Interviewer: The target is the basal-body rod modification protein FlgD, from Pseudomonadota.

Target sequence: MTTVNGTTSGSSTDSTSSNPTANLTDVSQLQNNFISLMVAQIQYQDPTDPVDSTQFVNQYSQLSQVQSLENLNTIQKNSLVLADNLQNLTAAGLVGHQVMVSADSLSLDAAAIDGQVQLEHASTSTTLKLTSSATGEVTEVALGPQEAGTVMFTVDPEKLGLAPGKYAVEVQTSSGEKPKVEIGGKVSNVRVSSNGPVLDVDGVGSVPFYNIVEFGSGAA

Starting minibinder sequence: SIEEQKKRVGKLYLLLFLVLFILALQHTPNKKWALRAFDIAIDMYEKLGEEEEANEFREAKKKVEKGEMSRNELFRLLFRMNIETYKELR

Structure prediction before any mutation:
């Protein structure tokens, strides 16, 4: 049993859960004290949430008792609903916080926008390209030679002579790598949609929750 | 088949665990708590046969133990894994 590595003795199968195949399907062997700590964190965030921590723990405990495909299907559907609700809670906690999001476009006004890319390989010539959605005009910003790792940049509309509006953004490298562009902005709003939470991010616009790549949660 | 469905449920439980890990780190991260969370995630990835992901978490755990992993690096890892798993299940 790998309770510090995952699970404890104290759920559906007592202290006898040493069967490796049964351990995967008996996720109720997961660490009860870890789950209890996690549940407390969820309850702290939103006491009016329709997804309740007791229900979450109960769903974990029920997996080991599955005896039919029909019951397993029901558990899967209920667990996916729970995961969607927890994702909404995670996203709602981001309002007012600075995040980095993966984005193909910017929404410029007068304020400078910070961005970055993650390079897997060094690049001898790295270029940021901005294409106006309104005019099609391309503005190139040379970032120069870069080592592998995080490459930071700033888009300053005043210095680059860029009018307010939407711009497609991409980074080109000499290595042939086409990294995802990550843009920093404050989350101003979160909406629920049929495809998951959608964030409104200053300087970017509306992006799916799953475009988030980092956030400065330490500043709360 | 029952085996395929149980594998999907295992991935759903992994997803739920990753969401809880992210939520806990948004509020009051504790190094000892985080290391226990890593061990659980590694075990779940191993049982699902996701060796590359398990190795990524082992390396991240080592960095956290040494104080060499920033809060943002940890969140980036957890968010990426969460989002990838979520997309596979949707």
């Amino acid at each position: 049993m790998t309770t510090v590595n995952g699970t404890t003795s104290g759920s559906s199968t007592d202290s006898t859960s040493s069967n490796p195949t049964a351990n995967l399907t008996d996720v109720s062997q997961l660490q009860n004290n870890f789950i209890s700590l996690m549940v407390a964190q969820i309850q702290y965030q939103d006491p009016t949430d329709p997804v309740d921590s007791t229900q979450f723990v109960n769903q974990y405990s029920q997996l080991s008792q599955v005896q039919s495909l029909e019951n397993l299907n029901t558990i899967q559907k209920n667990s996916l609903v729970l995961a969607d609700n927890l994702q909404n809670l995670t996203a709602a906690g981001l309002v007012g916080h600075q995040v980095m999001v993966s984005a193909d476009s910017l929404s410029l006004d007068a304020a400078a926008i910070d961005g970055q890319v993650q390079l897997e390989h060094a690049s001898t010539s790295t270029t940021l390209k901005l294409t106006s959605s309104a005019t099609g005009e391309v503005t190139e910003v040379a970032l120069g030679p870069q080592e592998a790792g995080t490459v930071m940049f700033t888009v300053d509309p005043e210095k680059l002579g860029l009018a307010p509006g939407k711009y497609a953004v991409e980074v080109q490298t000499s290595s042939g790598e086409k990294p995802k562009v990550e843009i920093g902005g404050k989350v101003s709003n979160v909406r629920v949609s049929s495809n998951g939470p959608v964030l409104d991010v200053d300087g970017v616009g509306s992006v799916p929750f799953y475009n988030i790549v980092e956030f400065g949660s330490g500043a709360a | 088949s029952i085996e395929e469905q149980k594998k999907r449920v295992g991935k759903l439980y992994l997803l739920l665990f990753l969401v809880l890990f992210i939520l806990a780190l948004q509020h009051t991260p504790n190094k000892k708590w985080a290391l226990r969370a890593f061990d659980i995630a590694i075990d779940m990835y191993e049982k699902l046969g996701e060796e590359e992901e398990a190795n990524e978490f082992r390396e991240a755990k080592k960095k956290v133990e040494k104080g060499e992993m920033s809060r943002n690096e940890l969140f980036r890892l957890l968010f990426r894994m969460n989002i990838e798993t979520y997309k596979e299940l949707r």

Designer: Every structure and outcome here is a computational prediction, with no assay behind it.

Interviewer: The first trial makes the binder mutations L12F and L48R. How does it stack up against the start?

Designer: Roughly level in predicted binding, so the start remains the current lead. L12, on the first helix, rests against target Q76, S79 and L80, while L48, on the second, has no lasting contact. The variant can't be placed reliably, so the fit of the larger ring is uncertain.

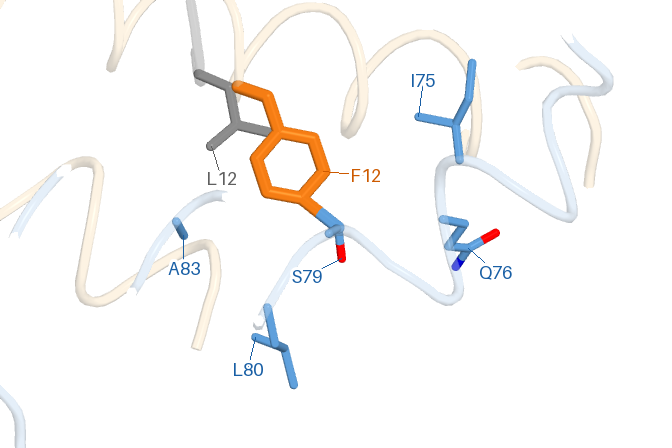
L12F near target Q76, S79 and L80, with the old side chain gray, the new one orange and target residues blue. Only one of the repeated predictions is pictured each time, with dashes for its possible hydrogen bonds; a bond that most other predictions lack is treated as absent in the text.

Interviewer: With I2K and N82Q, would the binder lose grip?

Designer: Yes, its predicted grip loosens. I2 touches target L69, and N82, on the fourth helix, hydrogen-bonds to target Q87. Lysine may suit a leucine neighbor poorly, and glutamine may overreach that bond, but there is no dependable pose to check.

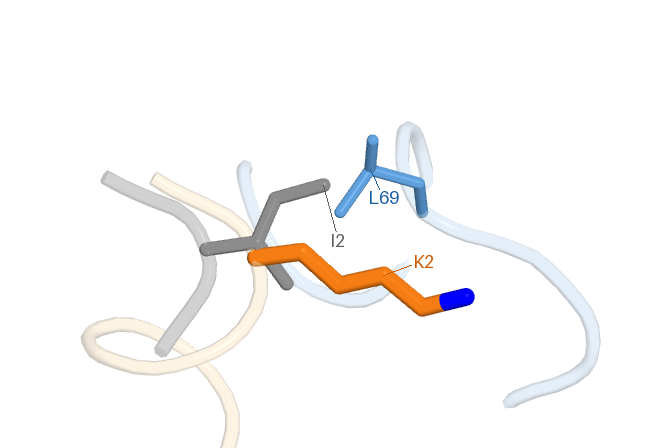
I2K beside target L69.

Interviewer: Do I22K, A24E, L35F and Y86Q reduce its hold?

Designer: Yes, the modelled hold is reduced. Of these, only Y86 has a substantial contact, with target Y210. Losing that aromatic pairing could matter, though the variant's placement is too uncertain to say.

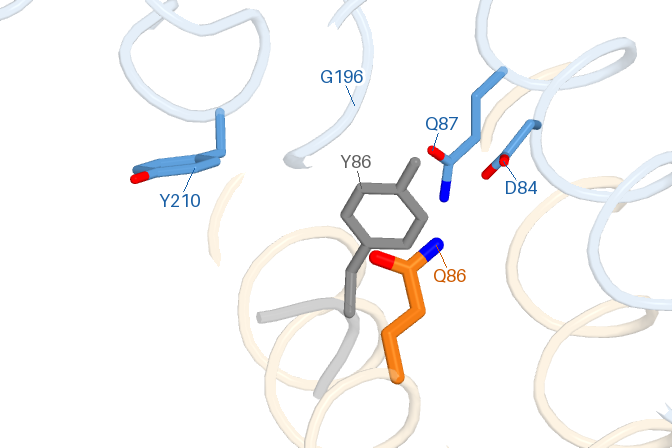
Y86Q with target D84, Q87 and Y210.

Interviewer: Are L20F and N72D bad news for binding?

Designer: No, predicted binding rises sharply, and this becomes the current lead. On the first helix, F20 keeps leucine's contacts with target M38 and I42 and adds Q41. D72 no longer touches target E214, as might be expected of like charges. Binder Y13 also gains target F34, although binder R76 loses its salt bridge to target E182. Broader hydrophobic contact may help, but neither mutation is tested alone.

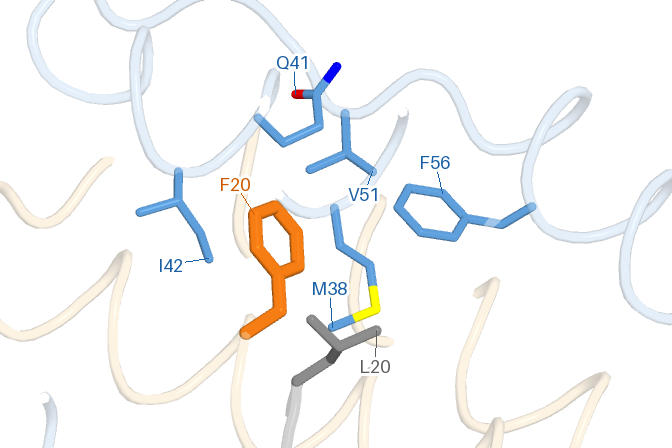
L20F with target M38, Q41 and I42.

Interviewer: Does a variant with V9D and R76G outperform the current lead?

Designer: No, it is predicted to underperform badly. V9 nestles among target L63, I75 and Q76, whereas aspartate only grazes Q76. G76 loses arginine's faint contact with target E214. The binder moves, and its N-terminal end leaves target L69. A charge in a largely greasy patch and a helix-weakening glycine are both plausible causes.

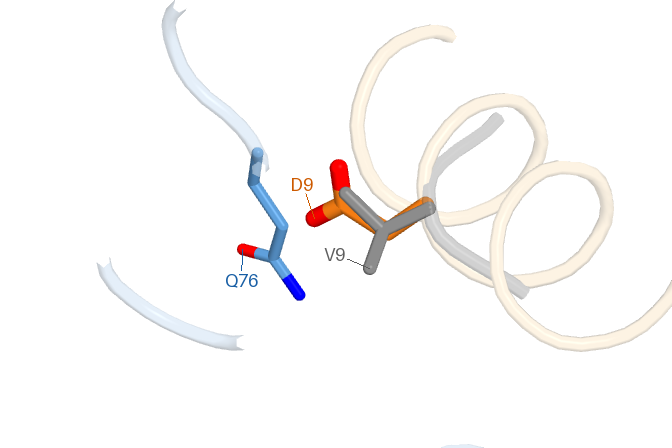
V9D near target Q76, with the old binder laid onto the new pose.

Interviewer: How do F17L, V19R and R36H compare with the current lead?

Designer: They fall behind in the prediction. Binder position 17 trades target F56 for L37. R19 hydrogen-bonds to target Q55, Q59 and T90, and H36 to target S36. But the binder settles differently and again loses target L69, so new hydrogen bonds don't guarantee a better interface.

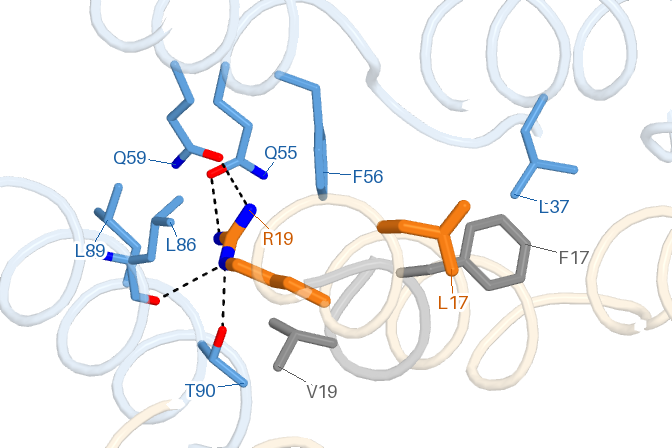
V19R and F17L with target L37, Q55, F56, Q59 and T90.

Interviewer: Would S1I, I22L and D72E cost any grip?

Designer: Yes, the computed grip slackens. I1 gains target L69, but binder I2 loses it. L22 only brushes target T90, which isoleucine meets properly, and E72 stays as unengaged as aspartate. The gain at the tip may simply replace a neighbor's contact while the middle of the helix fits less well.

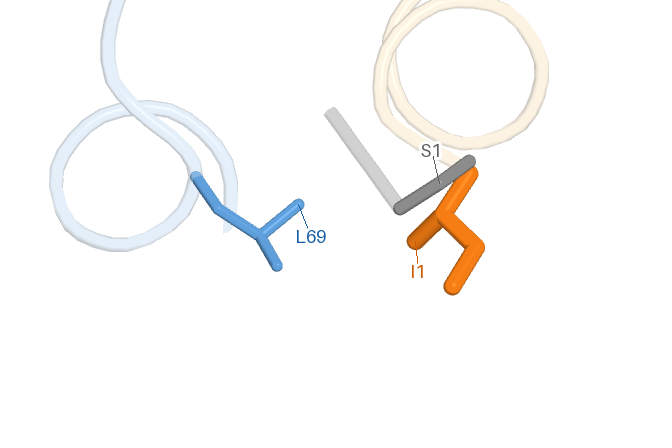
S1I beside target L69.

Interviewer: Do R36Y, N82I and I83G weaken the hold?

Designer: Yes, the predicted hold is much weaker, and no trustworthy pose emerges. R36 only skims target P50 and V51. Isoleucine's side chain can't reproduce N82's hydrogen bond to target Q87, and glycine removes the side chain meeting target Y210. The fourth helix may lose its footing.

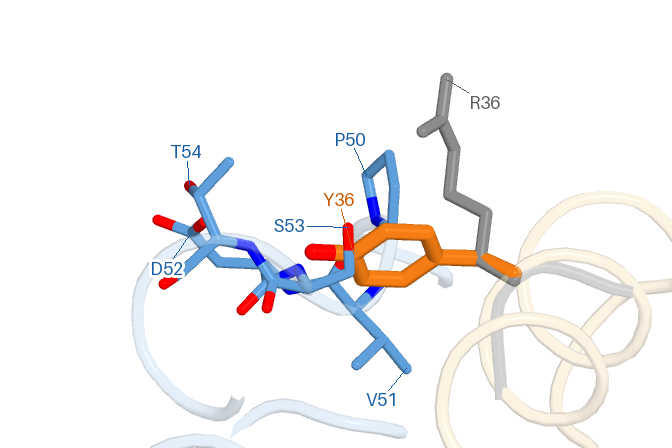
R36Y near target P50, V51 and D52, with the variant laid onto the earlier design's pose.

Interviewer: Is the combination of V19L, F20L, I40A and R71H bad for binding?

Designer: No, computed binding improves, and all four carry forward. L19 keeps target L86 and Q87 and also reaches A83. The restored L20 meets target M38, V39, I42 and L86. A40 gives up target F56, and H71 has no stable partner. Wider coverage by the leucines may explain the gain, and phenylalanine at position 20 is evidently not essential.

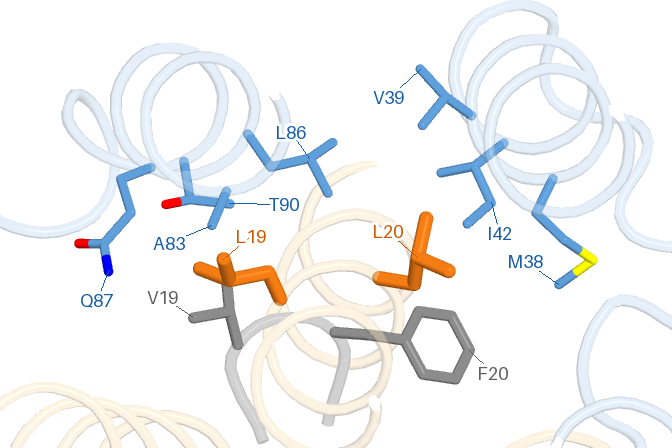
F20L and V19L with target M38, V39, I42, A83, L86 and Q87.

Interviewer: Do L12I and I83N beat the current lead?

Designer: Yes, they outperform it in the prediction and become the new lead. I12 keeps leucine's partners, target Q76, S79 and L80. N83 gives up some hydrophobic contact but stays against target Y210 and hydrogen-bonds to the backbone of Y210 and I212. Asparagine's amide suits exposed backbone groups, which makes it an attractive explanation, though I12 may contribute.

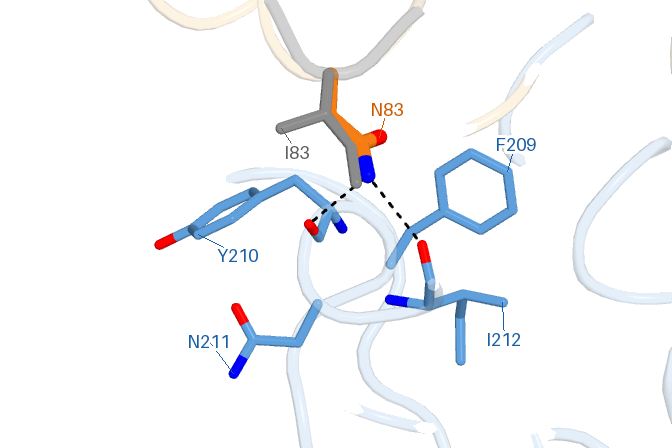
I83N with target F209, Y210 and I212, with the old binder laid onto the new pose.

Interviewer: Where do S1D, V9K, I12A and K47M stand against the current lead?

Designer: Far behind in predicted binding. K9 reaches target I75 and the backbone of V66, but abandons L63 and Q76. A12 retains just a light touch on target S79. D1 has no partner, and M47 exchanges target Y60 for V27 as the binder repositions. The first helix probably needs more nonpolar bulk here, although the mutations can't be separated.

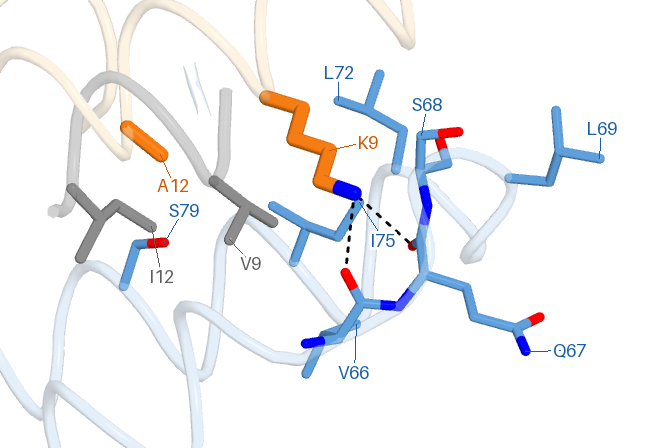
V9K and I12A with target V66, I75 and S79.

Interviewer: Would the binder lose grip with H27M and M44Q?

Designer: Yes, its modelled grip loosens. H27, in the loop after the first helix, lies against target I42 and Q43, while methionine finds no lasting partner. On the second helix, Q44 loses methionine's contact with target F56 and hardly reaches Y60. Either loss could contribute.

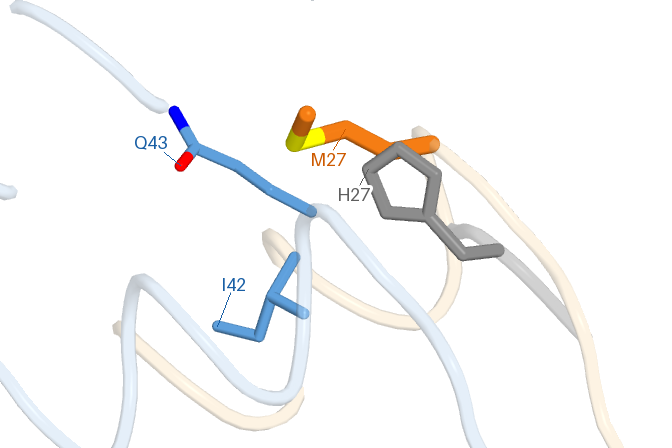
H27M with target I42 and Q43.

Interviewer: Do Y13M, L16F, L19I and L23E lessen the hold?

Designer: Yes, the computed hold drops steeply. All four sit on the first helix. M13 loses target L63 and I75, and I19 loses target F209. F16 picks up target F34, I35 and L86, but the binder shifts. E23 forfeits leucine's contacts with target V39, I42 and L89, a greasy group that would be expected to disfavor a charge.

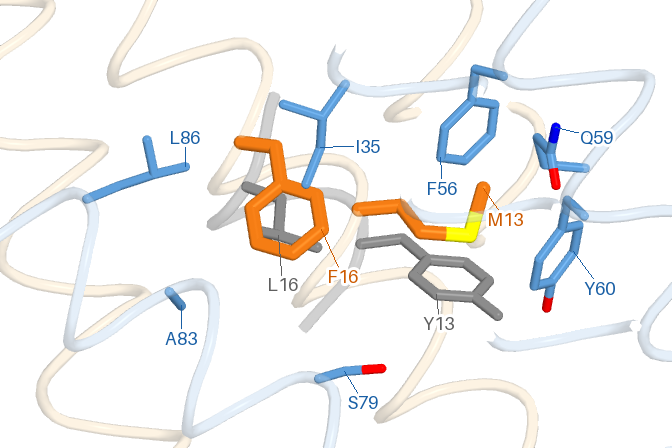
Y13M and L16F with target I35, F56, Q59, Y60, A83 and L86.

Interviewer: Are Y13L and K47E bad news?

Designer: Yes, predicted binding suffers. Y13 spans target Q59, Y60, L63 and I75, while leucine reaches only Y60. E47 still leans on target Y60, but the backbone hydrogen bond there is gone. As with methionine at position 13, the smaller side chain seems unable to cover what tyrosine does.

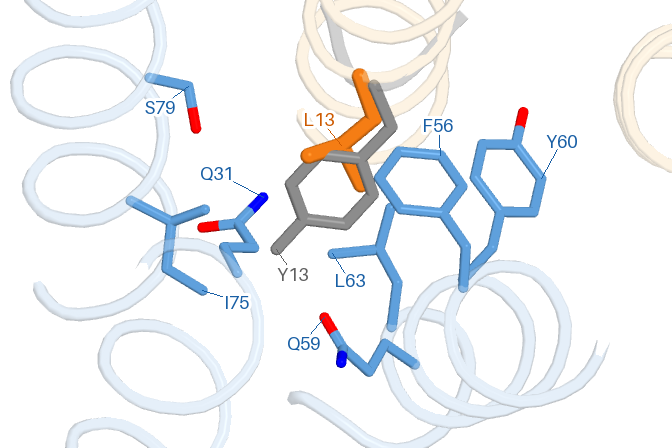
Y13L with target Q59, Y60, L63 and I75.

Interviewer: Do R8G, A37R, A40R and R76M outperform the current lead?

Designer: No, they are predicted to do far worse. G8 loses arginine's hydrogen bond to target Q76. M76 finds target L94, H97 and F215, but surrenders the salt bridges that R76 makes to target E182 and E214 in the current lead. R37 and R40 approach target S53, with R40 hydrogen-bonding to it. Those gains apparently don't repay the losses.

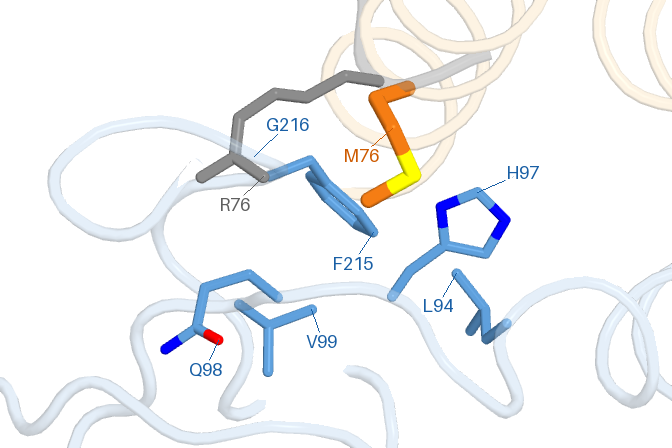
R76M with target L94, H97 and F215, with the old binder laid onto the new pose.

Interviewer: How does a variant with Q5F, Y13I and L23N stack up?

Designer: Far behind in the prediction, with no credible placement. Phenylalanine can't make Q5's hydrogen bonds to target N73 and Q76. Isoleucine lacks Y13's broad ring, and asparagine puts a polar group where L23 meets hydrophobic target residues. Any of these could unseat the first helix.

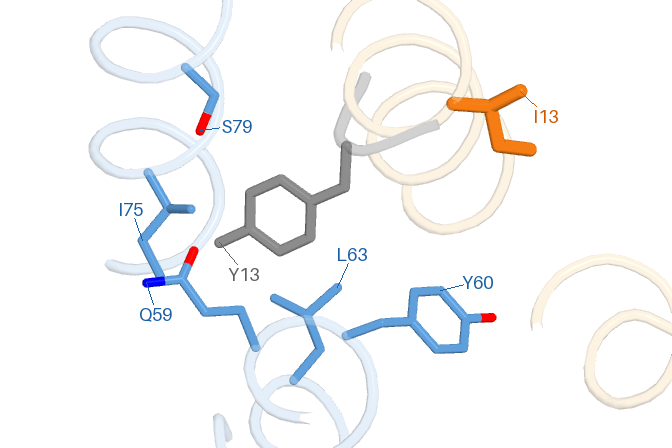
Y13I with target Q59, Y60, L63 and I75, with the variant laid onto the earlier design's pose.

Interviewer: Would F17I, M44A and F75S loosen the grip?

Designer: No, the predicted grip tightens, and this becomes the current lead. I17 meets target F34 and L37 in place of S53 and F56, while A44 leaves target F56 and just grazes L30. S75 stays against target F215, adds E214 and hydrogen-bonds to F215's backbone, as binder H71 now does too. Smaller side chains may let the surfaces settle together, though no single mutation can take the credit.

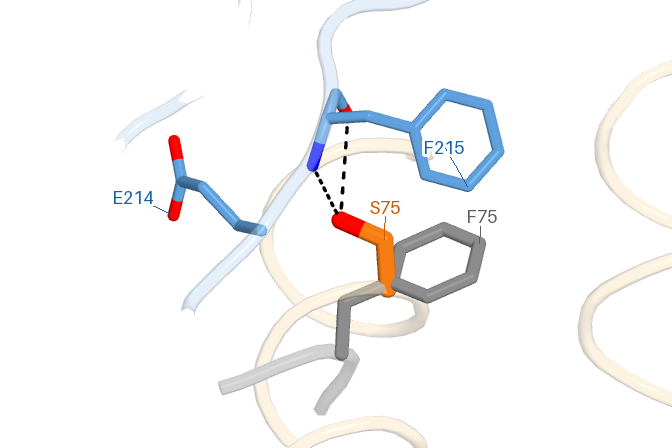
F75S with target E214 and F215.

Interviewer: Which design is best overall?

Designer: That last one, which is predicted to bind far better than the start and has a confidently modelled interface. It carries L12I, F17I, V19L, I40A, M44A, R71H, N72D, F75S and I83N.

Final sequence: SIEEQKKRVGKIYLLLILLLFILALQHTPNKKWALRAFDAAIDAYEKLGEEEEANEFREAKKKVEKGEMSHDELSRLLFRMNNETYKELR

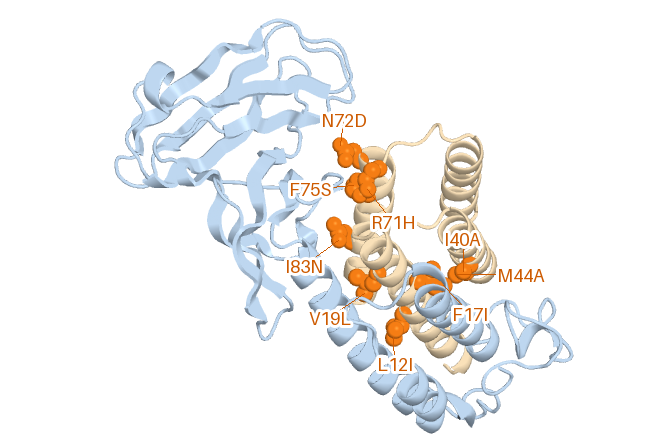
The whole final complex, with the target pale blue, the binder pale orange and side chains that differ from the start as orange spheres.

Interviewer: What does this target want from a binder?

Designer: The predictions favor a mostly hydrophobic first helix lying along the target's helices. Binder V9 and I12 cover the area around target Q76, L16, I17 and L20 gather around target F34, and L19 and L23 meet target L86 and L89. Position 13 appears to want tyrosine's broad ring, which ends up against target L30, Q31 and Y60.

On the fourth helix, they favor polar side chains at 71, 75 and 83, where the binder hydrogen-bonds to backbone near the target's C-terminus. Binder R76 pairs with target E182 and E214, while aromatic F79 and Y86 cover target F209, F215 and Y210.

They disfavor charges at binder positions 9 and 19, polar residues at 23, alanine at 12, smaller replacements for Y13, and glycine at helical contacts. Since all these come from combined mutations, each preference is an inference.